# Editing a nanobody against the J domain of mimivirus R445

The target was the J domain of the putative J domain-containing protein R445 from Acanthamoeba polyphaga mimivirus.

Target sequence: DLYKILGLTNDVCKESDCDERIRKAYARKAKKYHPDKYPGKKDIVEIFELITMAYDVLKDEKQRNEYNQRL

Starting nanobody (VHH), 120 residues: QVQLVESGGGLVQAGGSLRLSCAASGFTSSSYITAWYRQAPGKQRELVAAIDGYGGTWYADFVKGRFTISRGNAKNTVYLQMNSLSVEDTAVYYCATFYLDADGDILAYWGQGTQVTVSS

Folding the sequences together gives this model.
Amino acid sequence: DLYKILGLTNDVCKESDCDERIRKAYARKAKKYHPDKYPGKKDIVEIFELITMAYDVLKDEKQRNEYNQRL
Amino acid sequence: QVQLVESGGGLVQAGGSLRLSCAASGFTSSSYITAWYRQAPGKQRELVAAIDGYGGTWYADFVKGRFTISRGNAKNTVYLQMNSLSVEDTAVYYCATFYLDADGDILAYWGQGTQVTVSS
């Protein structure tokens, strides 16, 4: 699931600081998979795009709620 | 061991439609995420659409509602229905499946790619 892509569990938004926790998780993953820092790492550009997509979905309350209903 | 085989590419006139298939051995509902990427000459591969094991779907902004990603009945095949194609959609299209390893690192398996060419 998308939460696992960011290194989170899918219950992260049971807390009042959900948006901040999602943002911090994205920052951590983006640093780990940043193409500029690791240009020779296999698939790093594509994995970075996947991580960014997961963040774009989960940072938006409407898209996050639609995703959560499928879980 | 996961193997991915793309098919369905070809030559199509602008405004036309194509349906790409990604057949996987070892595909399961617990597979992490399956996605389509594309690579035009001289460019980096870019994410087009993704689907997870729960049926959630996501699309790049440039798709603008023209493409639909879906999963077949046996869950071993993922499709990309491409409508209203334009010359800018010309690329090699790849499917990929992403897993987490035991350390939480993201791993990918790739297909060989299928050429899509849109003529004006």
């Amino acid at each position: 699931d998308l939460y696992k892509i960011l290194g989170l569990t899918n219950d992260v938004c049971k807390e009042s600081d959900c948006d901040e926790r999602i943002r911090k998780a994205y920052a951590r993953k983006a640093k780990k998979y940043h193409p500029d820092k690791y240009p020779g790492k296999k698939d790093i550009v594509e994995i970075f795009e996947l991580i960014t997509m997961a963040y774009d979905v989960l940072k938006d309350e409407k898209q996050r709620n639609e995703y959560n209903q499928r879980l | 061991q996961v193997q991915l085989v793309e098919s369905g590419g070809g030559l199509v006139q602008a405004g036309g439609s194509l349906r790409l298939s990604c057949a996987a051995s070892g595909f399961t509902s617990s597979s992490y995420i399956t996605a389509w990427y594309r690579q035009a000459p001289g460019k980096q591969r870019e994410l087009v659409a993704a689907i997870d094991g729960y049926g959630g779907t996501w699309y790049a902004d440039f798709v603008k509602g023209r493409f639909t990603i879906s999963r077949g009945n046996a869950k071993n095949t993922v499709y990309l229905q491409m409508n209203s194609l334009s010359v800018e959609d010309t690329a090699v299209y790849y499917c990929a499946t992403f897993y987490l390893d035991a350390d939480g690192d993201i791993l990918a398996y790739w297909g060989q790619g299928t050429q899509v060419t849109v003529s004006s």

The site was largely helical. Target residues L2, I5, I47, L50, I51, M53 and V57 offered a nonpolar surface, accompanied by acidic D43 and E46 and basic K4, K29, K32 and R70. The nanobody's framework met the acidic pair, its CDR2 loop lay against target M53 and Y67, and its CDR3 loop reached target Y33 and the lysines.

All structures and binding outcomes described here were computed rather than measured. Residues are numbered sequentially along each chain, without an antibody numbering scheme. Each mutant was made from the current lead, initially the starting nanobody, and compared with it.

## G55E and W58G

Checked in silico, G55E with W58G looked like a wash. In CDR2, W58 had rested against target L2, M53, V57 and Y67, whereas glycine only grazed M53. Position 55 brushed target R70 before and after, and binder R45 lost its salt bridge to target D43. The contacts did not explain why these losses were tolerated. Neither edit was kept.

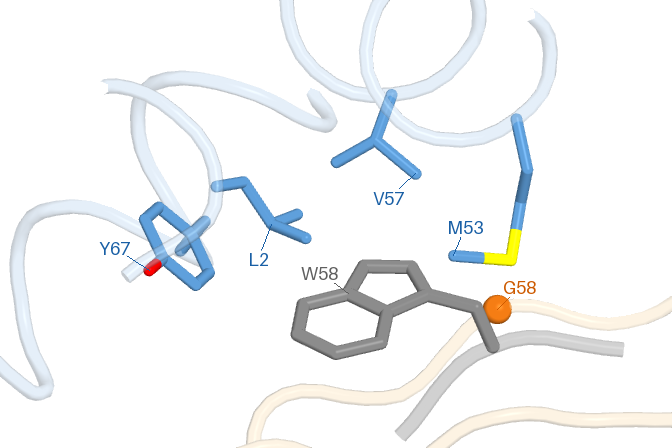
Binder edit W58G beside target L2, M53, V57 and Y67, with the old side chain in gray, the new in orange and target residues in blue. These views use one predicted model apiece and draw its polar contacts as dashes; only those that persist from model to model count as bonds in the text.

## A108L

The A108L mutant seemed, by prediction, to bind less strongly than the current lead. This CDR3 alanine had scarcely reached target D43, while leucine pressed against both D43 and E46. In the framework, Q44 lost contact with target V45, and R45 lost its salt bridge to target D43 and its packing against E46. A larger nonpolar group may have crowded this charged junction.

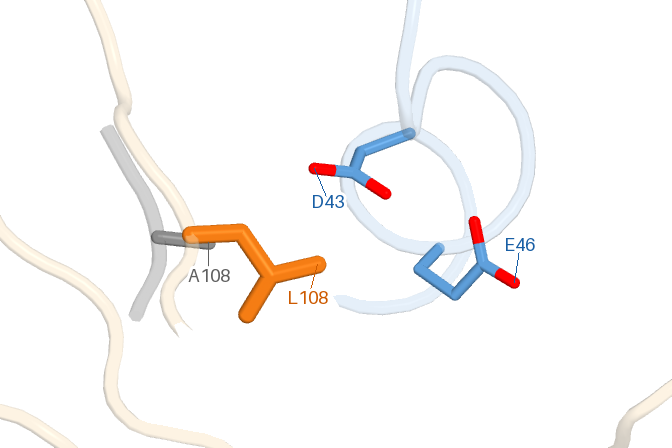
Binder edit A108L beside target D43 and E46.

## Y32A and I106W

Together, Y32A and I106W probably impaired binding, according to the model. Position 32 in CDR1 had no stable target contact in either form. In CDR3, tryptophan kept the backbone hydrogen bond to target Y33 and contact with I5, Y33 and I47, but exchanged target I51 for K4. Binder G104 lost its backbone hydrogen bond to target K29. The broad ring may have fitted less well than isoleucine, although the two edits were never separated.

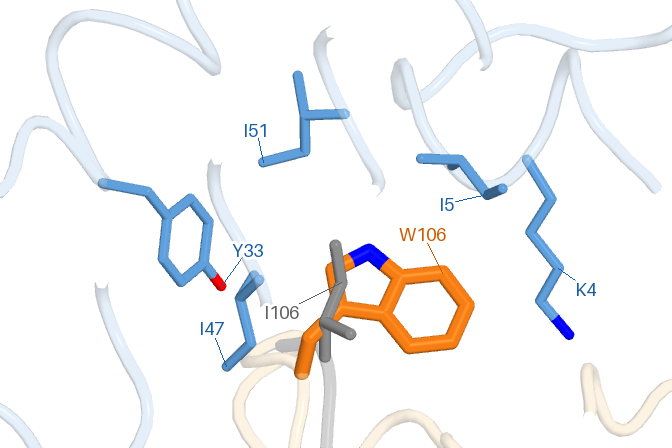
Binder edit I106W among target K4, I5, Y33, I47 and I51.

## F98H

F98H against the current lead was a tie in predicted binding. The CDR3 phenylalanine had touched target I47 and L50, and the smaller, more polar histidine retained only L50. Its contact with I47 therefore appeared dispensable. The starting nanobody remained the lead.

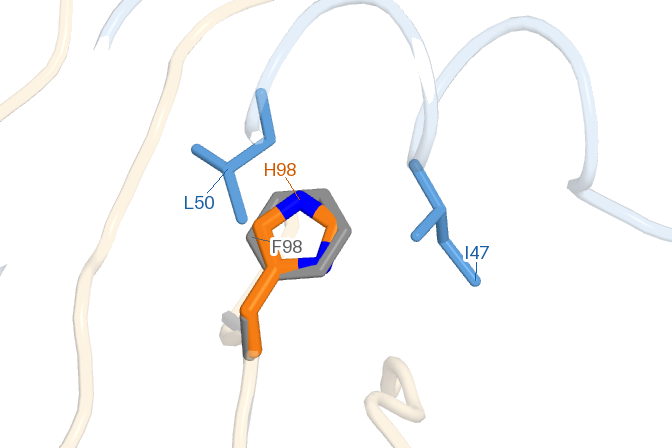
Binder edit F98H beside target I47 and L50.

## G56F

With G56F, the nanobody likely ranked above the current lead in modelled binding. The CDR2 glycine had only skimmed target R70, but phenylalanine settled against target L2, V57 and Y67, taking over those contacts from binder W58. Binder Y54 also gained contact with target R70. An aromatic ring may have covered this nonpolar patch better from position 56 than from 58. G56F was carried forward.

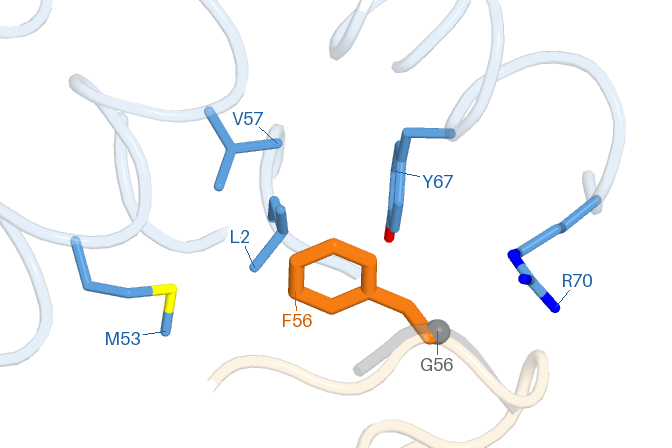
Binder edit G56F among target L2, M53, V57, Y67 and R70.

## D52W

In silico, D52W looked like a step down in binding. The CDR2 aspartate had formed a hydrogen bond with target Y67, which tryptophan replaced with packing against target L2, M53 and Y67. Binder F56 gained target R70, but binder Y54 lost its hold on target D1, R70 and L71. The added bulk apparently did not repay the loss of a charged group and the disturbance to its neighbour.

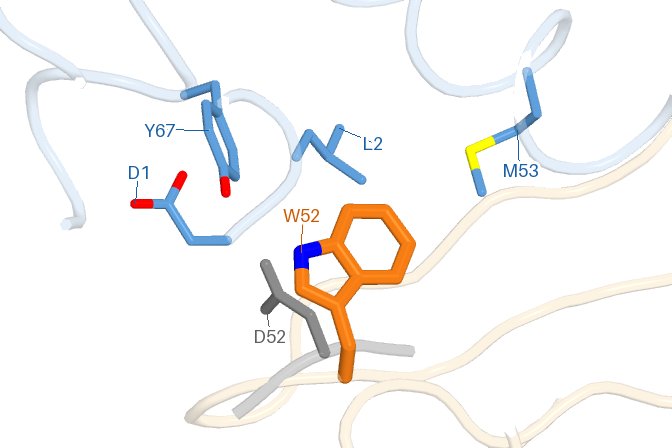
Binder edit D52W among target D1, L2, M53 and Y67.

## I33T and W58M

The mutant carrying I33T and W58M appeared in the model to bind more weakly than the current lead. In CDR1, I33 had leaned on target I5, whereas the smaller, polar threonine made only glancing contact with target D1, I5 and L50. Methionine at 58 kept target M53 and added L2 and V57. Binder D52 and F56 gained packing against target Y67 and R70 respectively, while binder G55 lost a backbone hydrogen bond to R70. This mutant alone could not assign the loss to either edit.

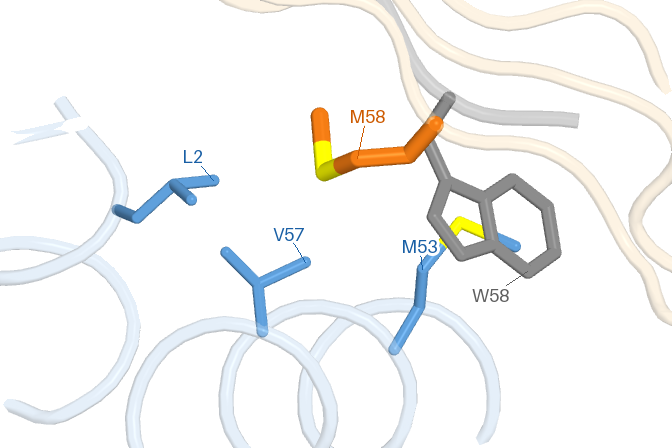
Binder edit W58M beside target L2, M53 and V57.

## W58M and D105N

W58M with D105N probably made no difference to computed binding. Methionine again reached target L2, M53 and V57, with the same shifts around CDR2. In CDR3, the salt bridge from D105 to target K32 became a hydrogen bond from asparagine, suggesting that a neutral polar partner could serve this lysine. The lead was unchanged.

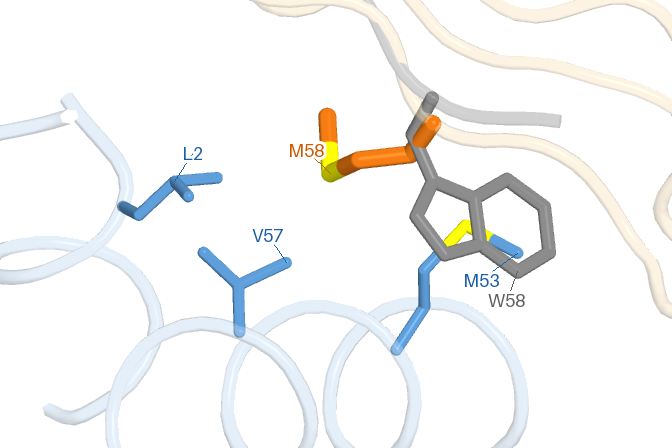
Binder edit W58M with target L2, M53 and V57.

## W58M

Set against the current lead, W58M alone came out level in predicted binding. Where tryptophan had touched only target M53, flexible methionine also reached L2 and V57, and the neighbouring contacts shifted as before. Because this edit was neutral by itself, I33T became the likely cause of the earlier decline, perhaps through lost nonpolar contact with target I5.

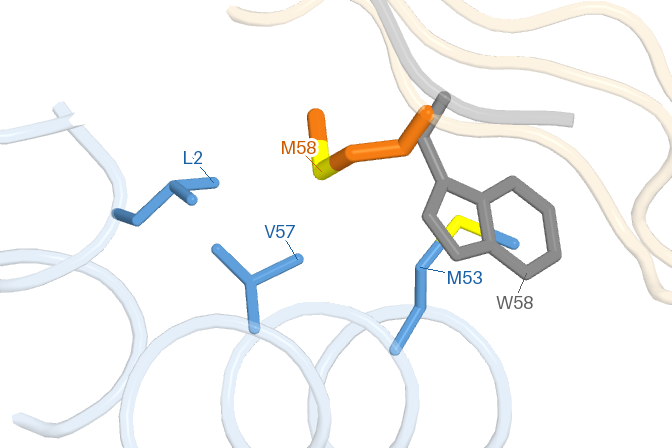
Target L2, M53 and V57 around binder edit W58M.

## F56Y

With F56Y, the nanobody likely stood alongside the current lead in predicted binding. Tyrosine preserved the ring's contacts with target L2, V57 and Y67 and added R70, while binder D52 gained packing against Y67. The shared ring seemed to be what mattered, and phenylalanine stayed.

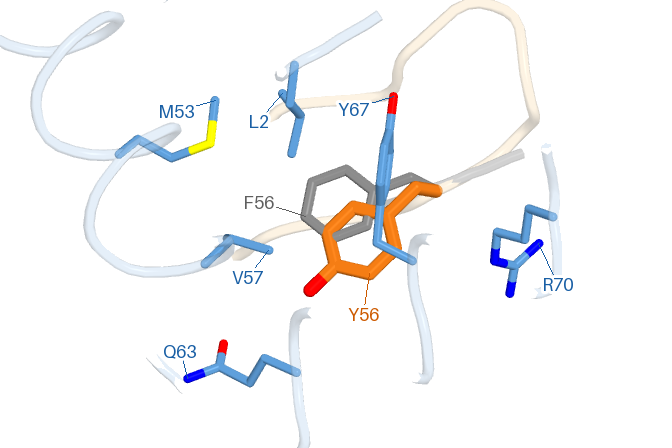
Binder edit F56Y among target L2, M53, V57, Q63, Y67 and R70.

## A50V

A computational check of A50V suggested no real change in binding. The CDR2 alanine had been at the edge of contact with target M53, and valine packed against it. There was apparently room for a slightly larger side chain but little reward, so the edit was not kept.

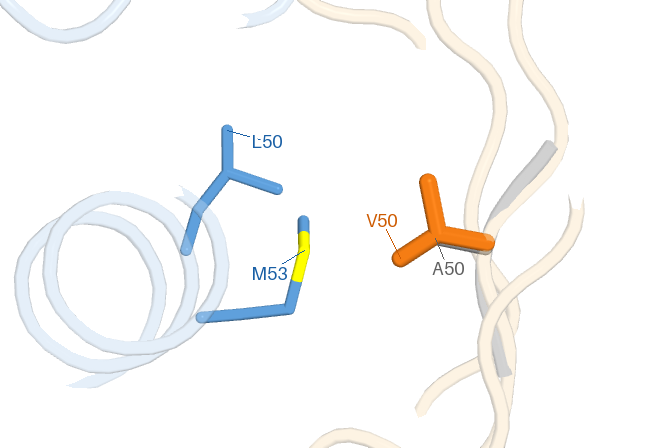
Binder edit A50V beside target L50 and M53.

## W58M and A108L

The mutant combining W58M and A108L seemed, as modelled, to bind less tightly than the current lead. Methionine here touched only target M53, as tryptophan had, while leucine again pressed on target D43 and E46. Binder F56 and F98 gained contact with target R70 and E46 respectively. The framework, however, lost Y37's hydrogen bond to the target E46 backbone, Q44's contact with target V45 and R45's salt bridge to target D43. The single mutants pointed to A108L as the likely cause.

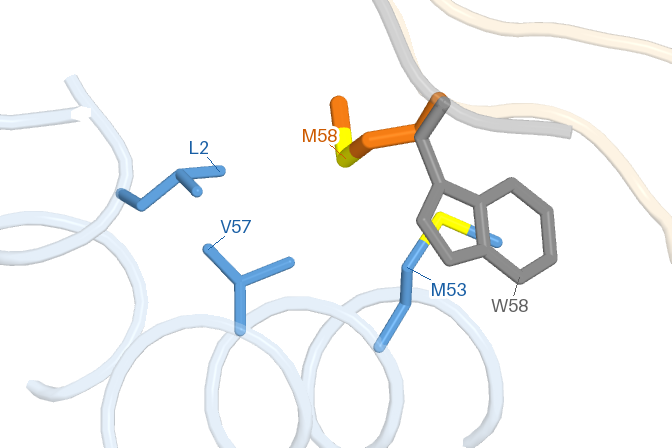
Binder edit W58M near target L2, M53 and V57.

## G53S and G55D

G53S with G55D probably improved binding, by the model's estimate. In CDR2, serine lightly touched target D1, where glycine had made no lasting contact. Aspartate kept position 55's backbone hydrogen bond to target R70, and binder F56 gained packing against that arginine. Replacing two glycines may have steadied the loop, and an acid may have suited the nearby positive charge, but neither edit was tested alone. Both were carried forward.

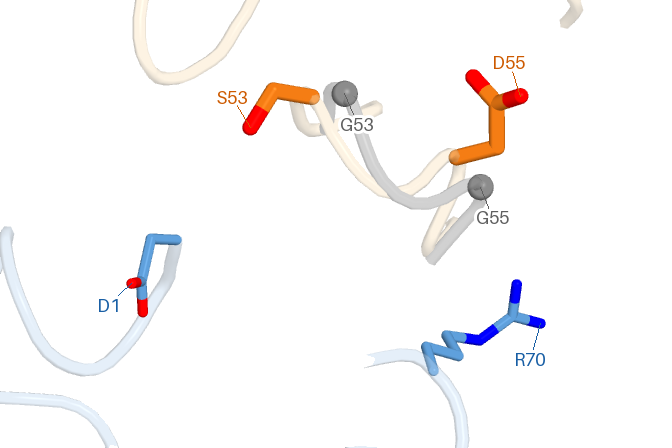
Binder edits G53S and G55D beside target D1 and R70.

## D52N

Between D52N and the current lead, predicted binding favored the lead by a wide margin. Asparagine retained the hydrogen bond to target Y67, and binder A108 gained contact with target D43, so the contacts did not account for so large a loss. Both substitutions at position 52 removed a negative charge, which suggested that the carboxylate itself mattered.

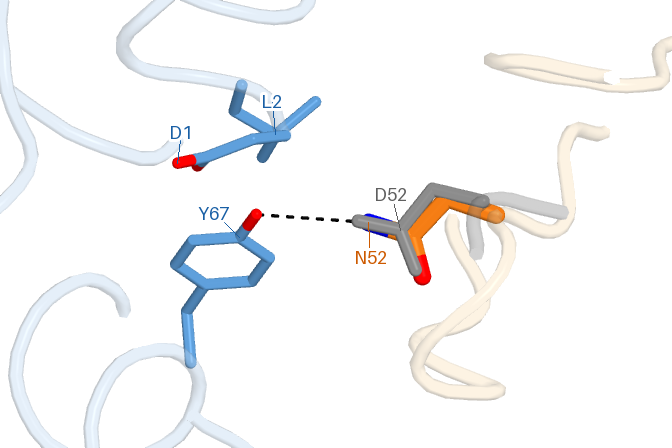
Binder edit D52N beside target D1, L2 and Y67.

## F56Y and L100V

With F56Y and L100V, the nanobody likely ranked level with the current lead in computed binding. Tyrosine met target L2, V57, Y67 and R70, just as phenylalanine had. In CDR3, valine kept leucine's contact with target K4 and added I5. Binder D52, F98 and A108 gained packing against target Y67, I47 and D43 respectively. The extra contacts brought no evident benefit, and neither edit was kept.

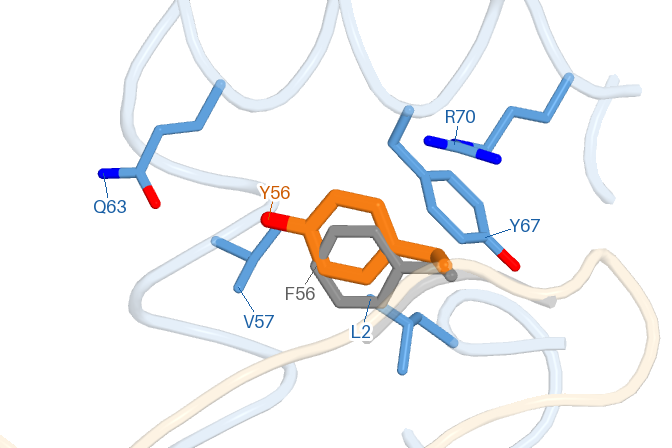
Binder edit F56Y among target L2, V57, Q63, Y67 and R70.

## L100D

Examined in silico, L100D looked like an upgrade in binding. Leucine had lain against target K4, whereas aspartate hardly touched it, and binder G104 lost its backbone hydrogen bond to target K29. In exchange, binder Y32 packed against target I5, and binder D52 and S53 both gained hydrogen bonds to the backbone of target D1. The benefit may have come from those indirect changes or from longer-range attraction to the lysine, since no salt bridge to it appeared. L100D was carried forward.

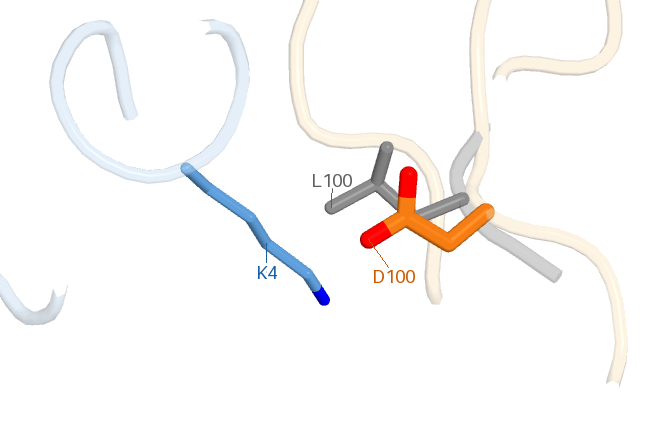
Binder edit L100D beside target K4.

## G53S, G55D, G56F and L100D together

The best design carried these four edits. It ranked far above the starting nanobody in predicted binding, and its interface was modelled with confidence.

Final sequence: QVQLVESGGGLVQAGGSLRLSCAASGFTSSSYITAWYRQAPGKQRELVAAIDSYDFTWYADFVKGRFTISRGNAKNTVYLQMNSLSVEDTAVYYCATFYDDADGDILAYWGQGTQVTVSS

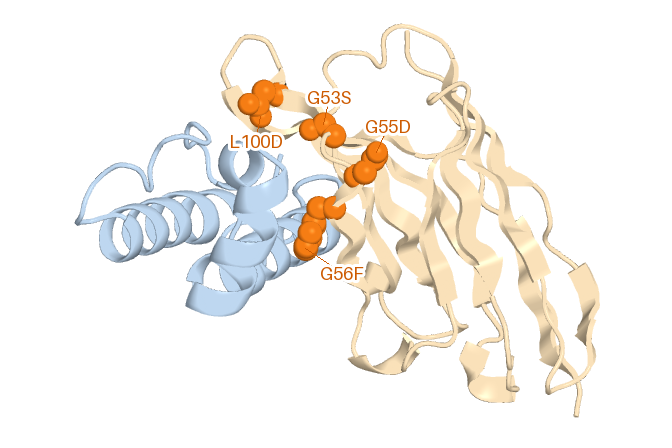
The whole final complex, with the target in pale blue, the binder in pale orange and side chains that differ from the start as orange spheres.

The predictions favored a CDR2 that combined aromatic packing with polar contacts. Position 56 called for phenylalanine or tyrosine against target L2, V57 and Y67, and position 52 for aspartate, hydrogen-bonded to target Y67 and the D1 backbone. Binder S53 and D55 were favored as a pair, flanking Y54, which lay against target D1, R70 and L71.

Elsewhere, the predictions favored aspartate over leucine at position 100, near target K4. They probably also favored isoleucine at 33, against target I5 and L50, and less certainly at 106, against target Y33, I47 and I51. Framework Y37, R45 and W110 held the target's acidic D43 and E46 patch, although they were never edited. Binder positions 50, 58, 98 and 105 tolerated the substitutions tried.

The changes to avoid, on these predictions, were removing the charge at 52, crowding the framework contacts with leucine at 108 and probably placing a small polar residue at 33, while tryptophan at 106 remained suspect. Added bulk was favored where it covered the target's nonpolar patch from position 56, but more packing alone was no guarantee of better predicted binding.